# Side-chain swaps in an antibody Fv against a BrnT family toxin

The target was a BrnT family toxin from Acidithiobacillus: MIIRRIRWDEQKHQSSLEKHGLDFRDADWVLESHYRLDVPVVRNDEMRLQSFAYVFEVLAVLSLAHAERGEESCIISFRKASAEEREMYHEWLENDFTD

The starting Fv, with heavy (HC) and light (LC) chains each numbered sequentially: VH: QVQLQESGPGLVKPSETLSLTCTVSGFTKKIYSIHWVRQAPGKGLEWLGVIYHDGSLDYNTPFTSRLTISVDTSKNQFSLKLSSVTAADTAVYYCARFRAFGSHHWGQGTLVTVSS VL: EIVLTQSPDFQSVTPKEKVTITCRASQSVDDALHWYQQKPDQSPKLLIKHADELESGIPSRFSGSGSGTDFTLTINSLEAEDAATYYCQQSYDDITTFGQGTKLEIK

Predicted complex (target, then binder):
Amino acid sequence: MIIRRIRWDEQKHQSSLEKHGLDFRDADWVLESHYRLDVPVVRNDEMRLQSFAYVFEVLAVLSLAHAERGEESCIISFRKASAEEREMYHEWLENDFTD
Amino acid sequence: QVQLQESGPGLVKPSETLSLTCTVSGFTKKIYSIHWVRQAPGKGLEWLGVIYHDGSLDYNTPFTSRLTISVDTSKNQFSLKLSSVTAADTAVYYCARFRAFGSHHWGQGTLVTVSS
Amino acid sequence: EIVLTQSPDFQSVTPKEKVTITCRASQSVDDALHWYQQKPDQSPKLLIKHADELESGIPSRFSGSGSGTDFTLTINSLEAEDAATYYCQQSYDDITTFGQGTKLEIK
Repeated sequence: MIIRRIRWDEQKHQSSLEKHGLDFRDADWVLESHYRLDVPVVRNDEMRLQSFAYVFEVLAVLSLAHAERGEESCIISFRKASAEEREMYHEWLENDFTD
Repeated sequence: QVQLQESGPGLVKPSETLSLTCTVSGFTKKIYSIHWVRQAPGKGLEWLGVIYHDGSLDYNTPFTSRLTISVDTSKNQFSLKLSSVTAADTAVYYCARFRAFGSHHWGQGTLVTVSS
Repeated sequence: EIVLTQSPDFQSVTPKEKVTITCRASQSVDDALHWYQQKPDQSPKLLIKHADELESGIPSRFSGSGSGTDFTLTINSLEAEDAATYYCQQSYDDITTFGQGTKLEIK
């Protein structure tokens, strides 16, 4: 059985929570979504993902930045998607998503 | 491949309405935003507004009373109208698509001169 | 509205020198900050997307850095064809904005 472990820098978590109103503890809303779109991003020579999903709990497309190390996910940011990110996500759902 | 092309009259008289069309090819679908940007001679880029494929809009605040952006999705044609023009509206007008995590596409631009 | 302020407005530089252009946002745009090059009578050309991702076909002497409010475009060894005007653009907000531009000339 594979169990995902989620961690973060707590100072970043508190700053992000005040700024965006989204708790890193709820990152599984995106990470476990069947309708998740992942965009690979490389920063400081480290692979990261910017992941997008519509989340019914908040009635919005959310954006989650995270780094994956084996069974762990390190959450870097969690916010609502921008307008152009929402457009990308919906275009992907309509044209490229397969159930 | 996405291509954008602006068209319309190059000369418009003061107080009249500037009217431009952006024709988009290489798209087959549904969820786009098309932005309009202008550049007065020797000046910087000035964003005018965006229309989404569903017809929803955002306008740059100074233009909200004069600017109309519309779309005909059956033809992939986007229109811009700017009313009550003055010499300050002389510019190169671009349509553009800004795609998150993808390429940005700009038309070639079309110069519109406002002159008597 | 998110205001982008570039610095400097104008710079005259020698080939082979390192050039740094900055863009400061009035509020955080995360990494939704892009850099364009524009030569006279041409459409803007995307150089850097999402703060630090080099666009395909752009020479590796160009690089970008930053997040949040402070962003930098760097040209590590300037070439004569790099004389142009450079703009930053934010796409974080539904209303996109551009910096005022930085004009780069060759000495």

Nothing here was measured: the structures were predicted, and each swap's effect was inferred from a computed assessment of the interface.

## 1. HC A100H and LC H50Q

HC A100, in CDR-H3, sat against target E84, E85 and M88, while LC H50, in CDR-L2, grazed target R43. With both swaps applied, binding was predicted to weaken sharply.

The mutant could not be placed reliably on the target and was dropped. Histidine may have been too bulky for the alanine's niche, but the LC swap could also have been responsible.

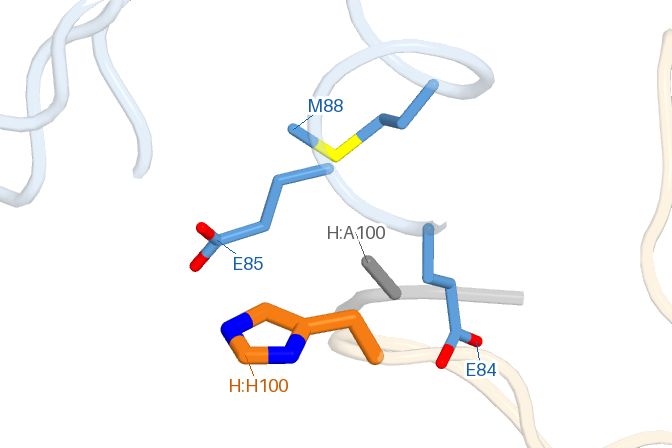
HC A100H beside target E84, E85 and M88, with the old side chain gray, the new one orange and target residues blue. Only one of the repeated predictions is pictured each time, with dashes for its possible hydrogen bonds; the text goes by what most predictions agree on, which may be fewer bonds.

## 2. HC T28S and LC I95S

Neither HC T28 in CDR-H1 nor LC I95 in CDR-L3 made lasting contact with the target. The double mutant showed essentially unchanged predicted binding.

The serines made no lasting contact either, so there was probably little to gain or lose. The starting design remained the incumbent.

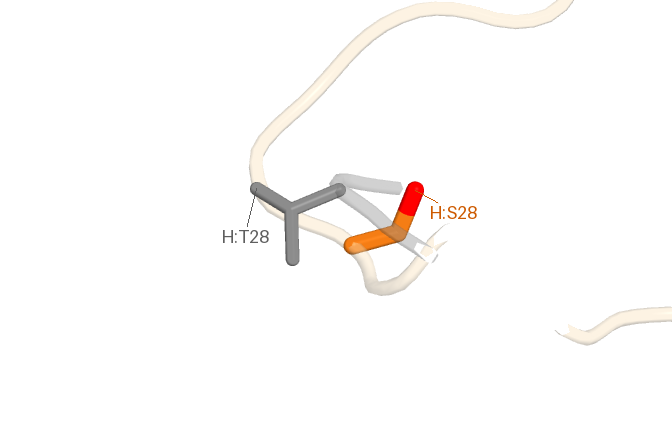
HC T28S, with the old binder overlaid on the new pose and no target residue near enough to draw.

## 3. HC F98R

HC F98, in CDR-H3, only brushed target E84 and E87. The computed call on arginine was much worse than the incumbent.

No dependable pose emerged, so contacts could not explain the loss. Arginine might seem a natural partner for two glutamates, but its long, charged side chain may have disturbed the loop instead.

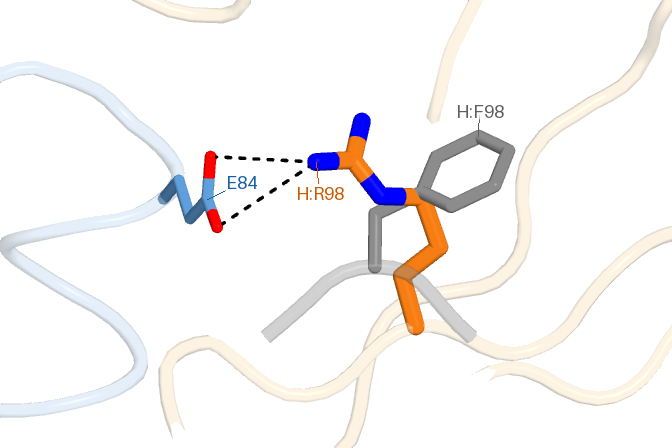
HC F98R with target E84.

## 4. HC F98Y and HC A100V

This mutant added a hydroxyl to HC F98, at the edge of target E84 and E87, and enlarged HC A100, which rested on target E84, E85 and M88. In silico, affinity fell steeply relative to the incumbent.

The binding geometry was uncertain. Both mutants that enlarged HC A100 fared badly, hinting at a tight space against the target helix, though each carried a second swap.

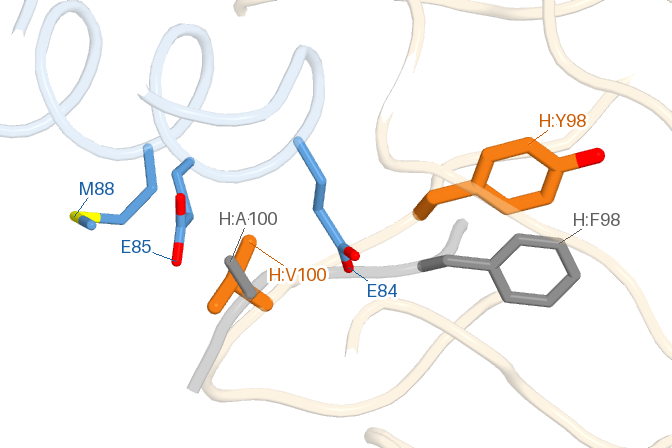
HC A100V and HC F98Y with target E84, E85 and M88.

## 5. HC K30H

HC K30, in CDR-H1, formed a salt bridge with target E94. Swapping it for histidine had no appreciable effect on modelled binding, and the lysine was kept.

Histidine did not hold on to the target, but contacts appeared between HC I31 and target E91, HC Y52 and target A83, and LC D52 and target R43. Either these compensated or the salt bridge was worth little, as is common for solvent-exposed ion pairs.

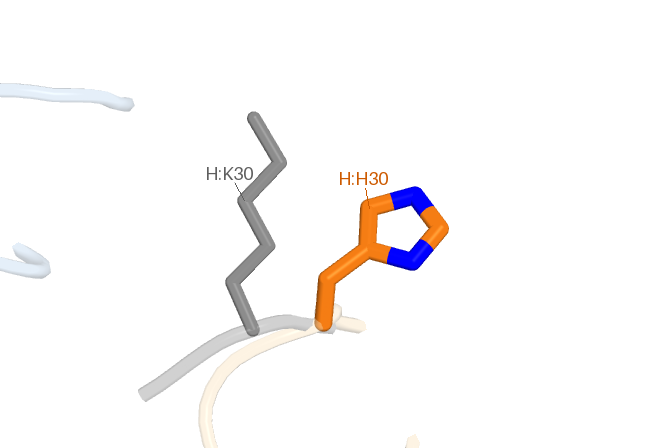
HC K30H, with the old binder overlaid on the new pose and no target residue within drawing range.

## 6. LC S91T and LC D94I

In CDR-L3, LC S91 lay against target E84, and LC D94 was salt-bridged to target R86. The prediction was a far looser binder than the incumbent.

The complex had no trustworthy arrangement to inspect. Isoleucine cannot form an ion pair with arginine, and threonine's extra methyl may have fitted poorly beside target E84, but the two effects could not be separated.

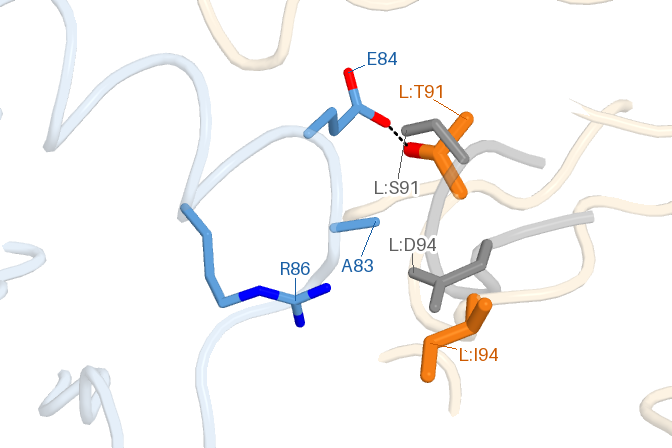
LC S91T and LC D94I with target A83, E84 and R86.

## 7. HC F101N

The ring of HC F101, in CDR-H3, nestled among target V39, V41, Q50, F52 and M88. With asparagine in its place, the hold on the target was expected to weaken greatly.

No convincing binding mode was found, and the phenylalanine stayed. This patch, mostly on the target's strands, is largely hydrophobic, and a short polar amide probably covered it poorly.

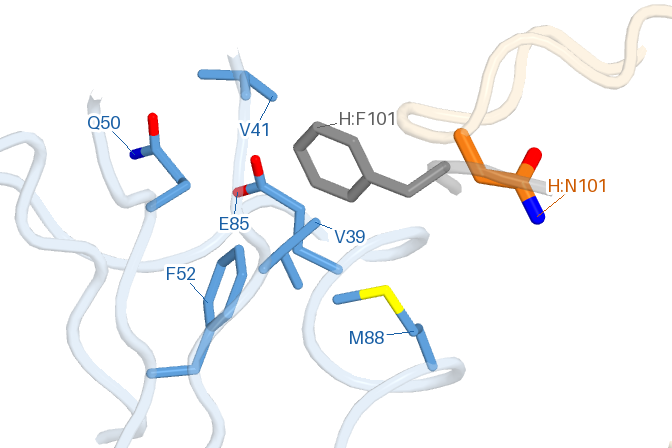
HC F101N with target V39, V41, Q50, F52, E85 and M88.

## 8. LC D93Y

LC D93, in CDR-L3, had no consistent partner on the target. The tyrosine mutant showed about the same predicted binding as the incumbent.

The ring only skimmed target A83, and a salt bridge appeared between LC E53 and target R43. Neither apparently added much, and the swap was not kept.

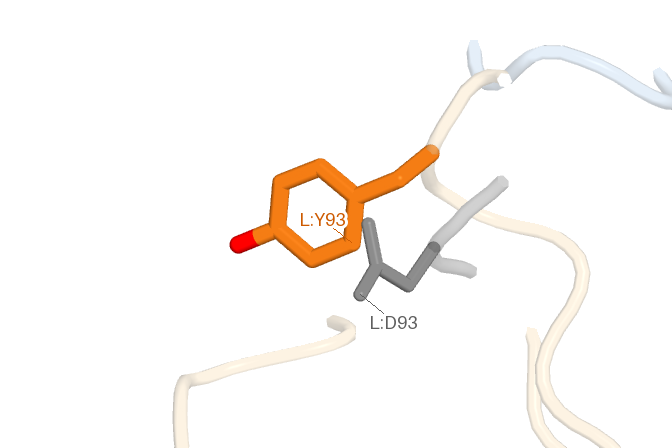
LC D93Y, with no target residue close enough to show.

## 9. LC E53I

LC E53, in CDR-L2, made no steady contact with the target in the incumbent. The computed call on isoleucine was much better, and this mutant became the incumbent.

The isoleucine lightly touched target V41 and R43, and LC H50 gained a backbone hydrogen bond with target R43. A nonpolar side chain may have suited the valine and the arginine's aliphatic stem better than another acid next to LC D52. Still, these modest contacts only partly explained so large a gain.

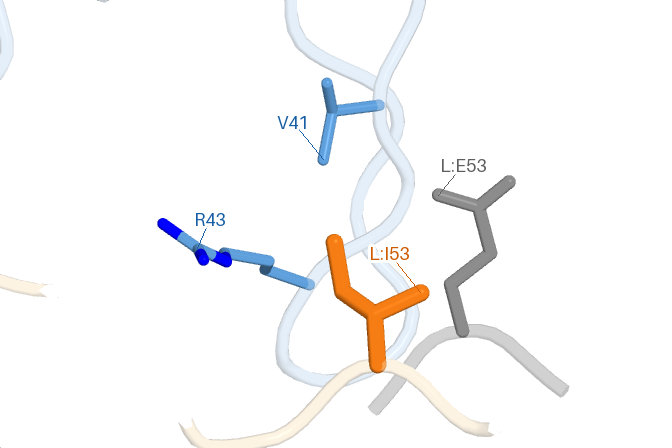
LC E53I with target V41 and R43.

## 10. LC S91G

In the new incumbent, LC S91 made backbone-to-backbone hydrogen bonds with target A83 and E84, and also leaned on that glutamate and formed a further hydrogen bond to it. In silico, the glycine mutant's affinity improved, and it took over as incumbent.

Glycine kept only the backbone bond to target E84. LC H34 now settled against that glutamate, while HC A100 and HC H104 lost their hydrogen bonds to it. Removing the serine may have let target E84 seat more favorably, even at the cost of hydrogen bonds.

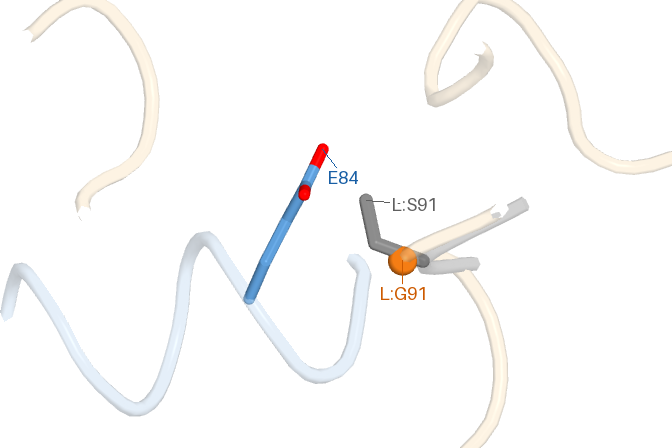
LC S91G with target E84.

## 11. HC I31S and LC T96R

HC I31, in CDR-H1, just reached target E91, and LC T96, in CDR-L3, had no regular target contact. Together the swaps improved predicted binding, and both were carried forward.

HC S31 made a backbone hydrogen bond with target N95. LC R96 lay against target A83 and formed a salt bridge with target E87, while HC H53 gained contact with target H90 and E91. A positive charge plausibly suited this acidic helix, as might a small polar residue in place of isoleucine, but neither swap was tested alone.

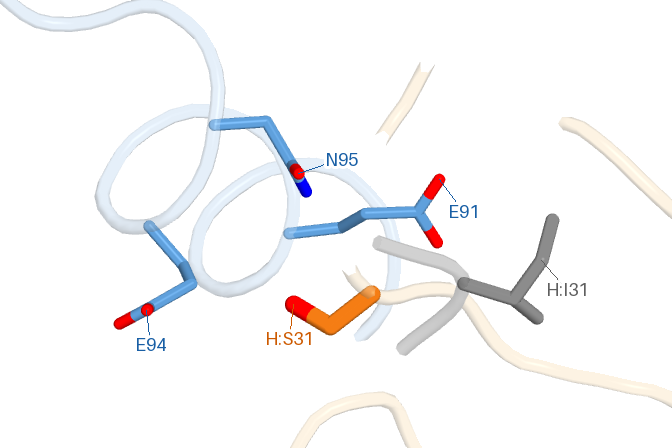
HC I31S with target E91, E94 and N95.

## 12. LC D30G

LC D30, in CDR-L1, rested against target R79. The glycine mutant was predicted to be on par with the incumbent and was not adopted.

The contact disappeared with nothing replacing it, which suggested that this aspartate contributed little.

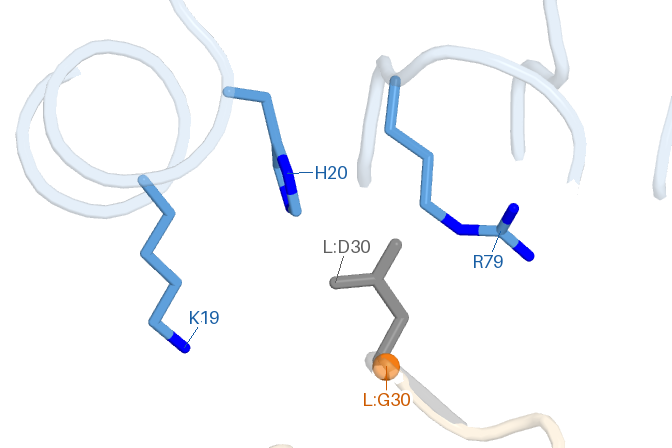
LC D30G with target K19, H20 and R79.

## 13. LC G91N

LC G91 held target E84 through a hydrogen bond between their backbones. With asparagine there, binding was expected to remain about the same, so glycine stayed.

Asparagine kept that bond and added both a hydrogen bond and close contact with target E84, while LC H34 lost its packing there. The trade seemed even. Since a larger residue matched glycine, small size alone could not explain the earlier gain over serine.

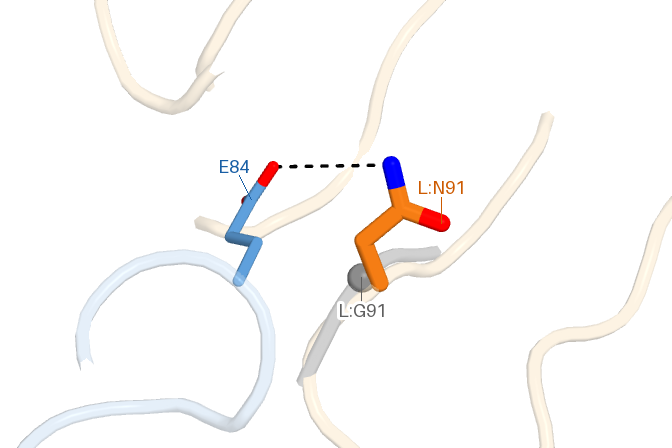
LC G91N with target E84.

## 14. HC F98H and HC F101L

In the incumbent, HC F98 grazed target E87, and HC F101 covered target V39, V41, Q50, F52 and E85. The double mutant showed little change in computed binding and was set aside.

Histidine kept the glancing contact with target E87. Leucine still reached target V39, Q50 and F52, though not V41 or E85. Compared with asparagine, tried in an earlier background, this suggested that HC position 101 needed hydrophobic bulk more than an aromatic ring.

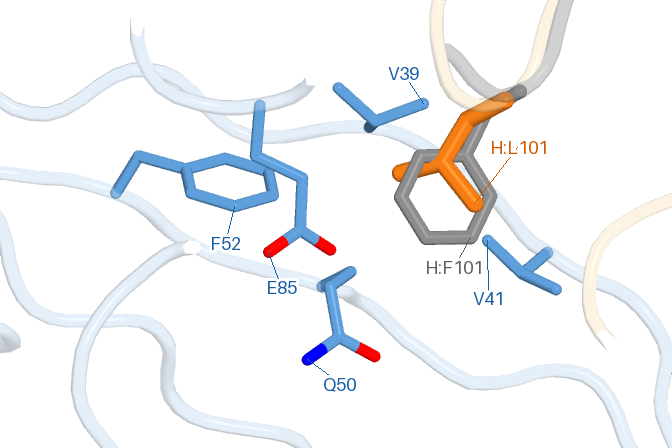
HC F101L with target V39, V41, Q50, F52 and E85.

## 15. HC F98V

This swap replaced the HC F98 ring, in marginal contact with target E87, with a small branched side chain. The predicted call was no real difference, and the incumbent stood.

Valine touched target E87 just as lightly, and HC R99 lost its salt bridge to target E91 at no evident cost. The ring looked dispensable here, so the earlier arginine result more likely reflected what was added than what was removed.

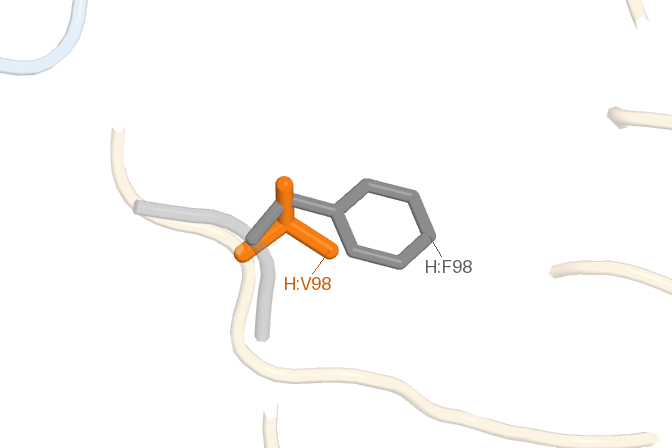
HC F98V, with no target residue near enough to draw.

## 16. HC Y52R

HC Y52, in CDR-H2, lay against target E87. In silico, the arginine mutant's affinity was level with the incumbent's, so tyrosine remained.

Arginine kept the contact and added a salt bridge to target E87, but HC S33 and HC H35 lost their hydrogen bonds to it, and the like-charged LC D94 ended up close by. HC S33 gained a hydrogen bond to target E91, and HC F101 reached target M88. The new bridge probably just replaced existing interactions at a glutamate already paired with LC R96.

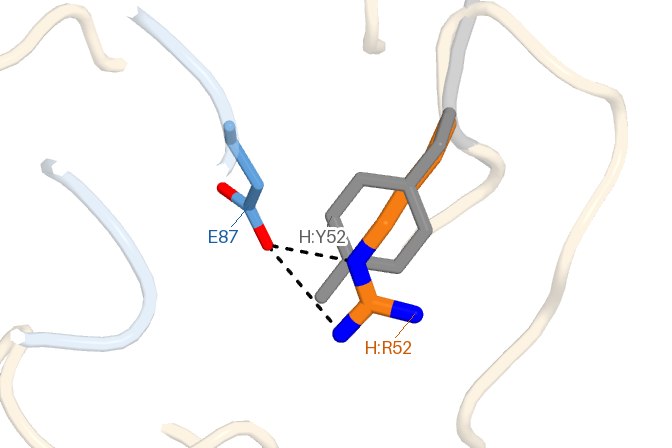
HC Y52R with target E87.

## The best design and what the target wanted

The best design was mutant 11, carrying HC I31S with LC E53I, S91G and T96R. It was predicted to bind far better than the start, with a confidently modelled interface.

Its sequence: VH: QVQLQESGPGLVKPSETLSLTCTVSGFTKKSYSIHWVRQAPGKGLEWLGVIYHDGSLDYNTPFTSRLTISVDTSKNQFSLKLSSVTAADTAVYYCARFRAFGSHHWGQGTLVTVSS VL: EIVLTQSPDFQSVTPKEKVTITCRASQSVDDALHWYQQKPDQSPKLLIKHADILESGIPSRFSGSGSGTDFTLTINSLEAEDAATYYCQQGYDDIRTFGQGTKLEIK

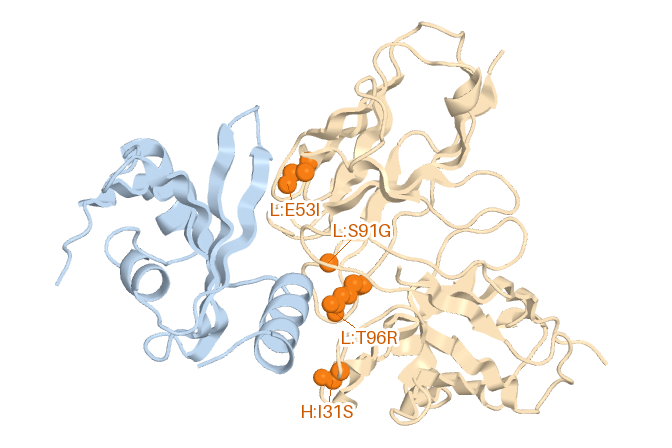
The whole final complex, with the target pale blue, the binder pale orange and side chains that differ from the start as orange spheres.

The predictions favored hydrophobic side chains facing the target's strands: phenylalanine, or apparently leucine, at HC 101 over target V39, Q50 and F52, and isoleucine rather than glutamate at LC 53 beside target R43.

Along the acidic helix, they favored glycine or asparagine at LC 91, bonded to the backbone of target E84, and the pairing of HC S31 near target N95 with LC R96 at target E87. HC S33 and H35 also hydrogen-bonded to target E87, and HC R97 and R99 paired with target E91. Among the target's basic residues, R43 met LC D31 and D52, R79 met LC D31, and R86 met LC D94, though none of these supporting binder residues was swapped alone.

The predictions argued against a small polar residue at HC 101 and arginine at HC 98. Less certainly, because the swaps came in pairs, they disfavored enlarging HC A100 or giving up LC D94. An extra salt bridge to an already partnered target residue brought no predicted benefit.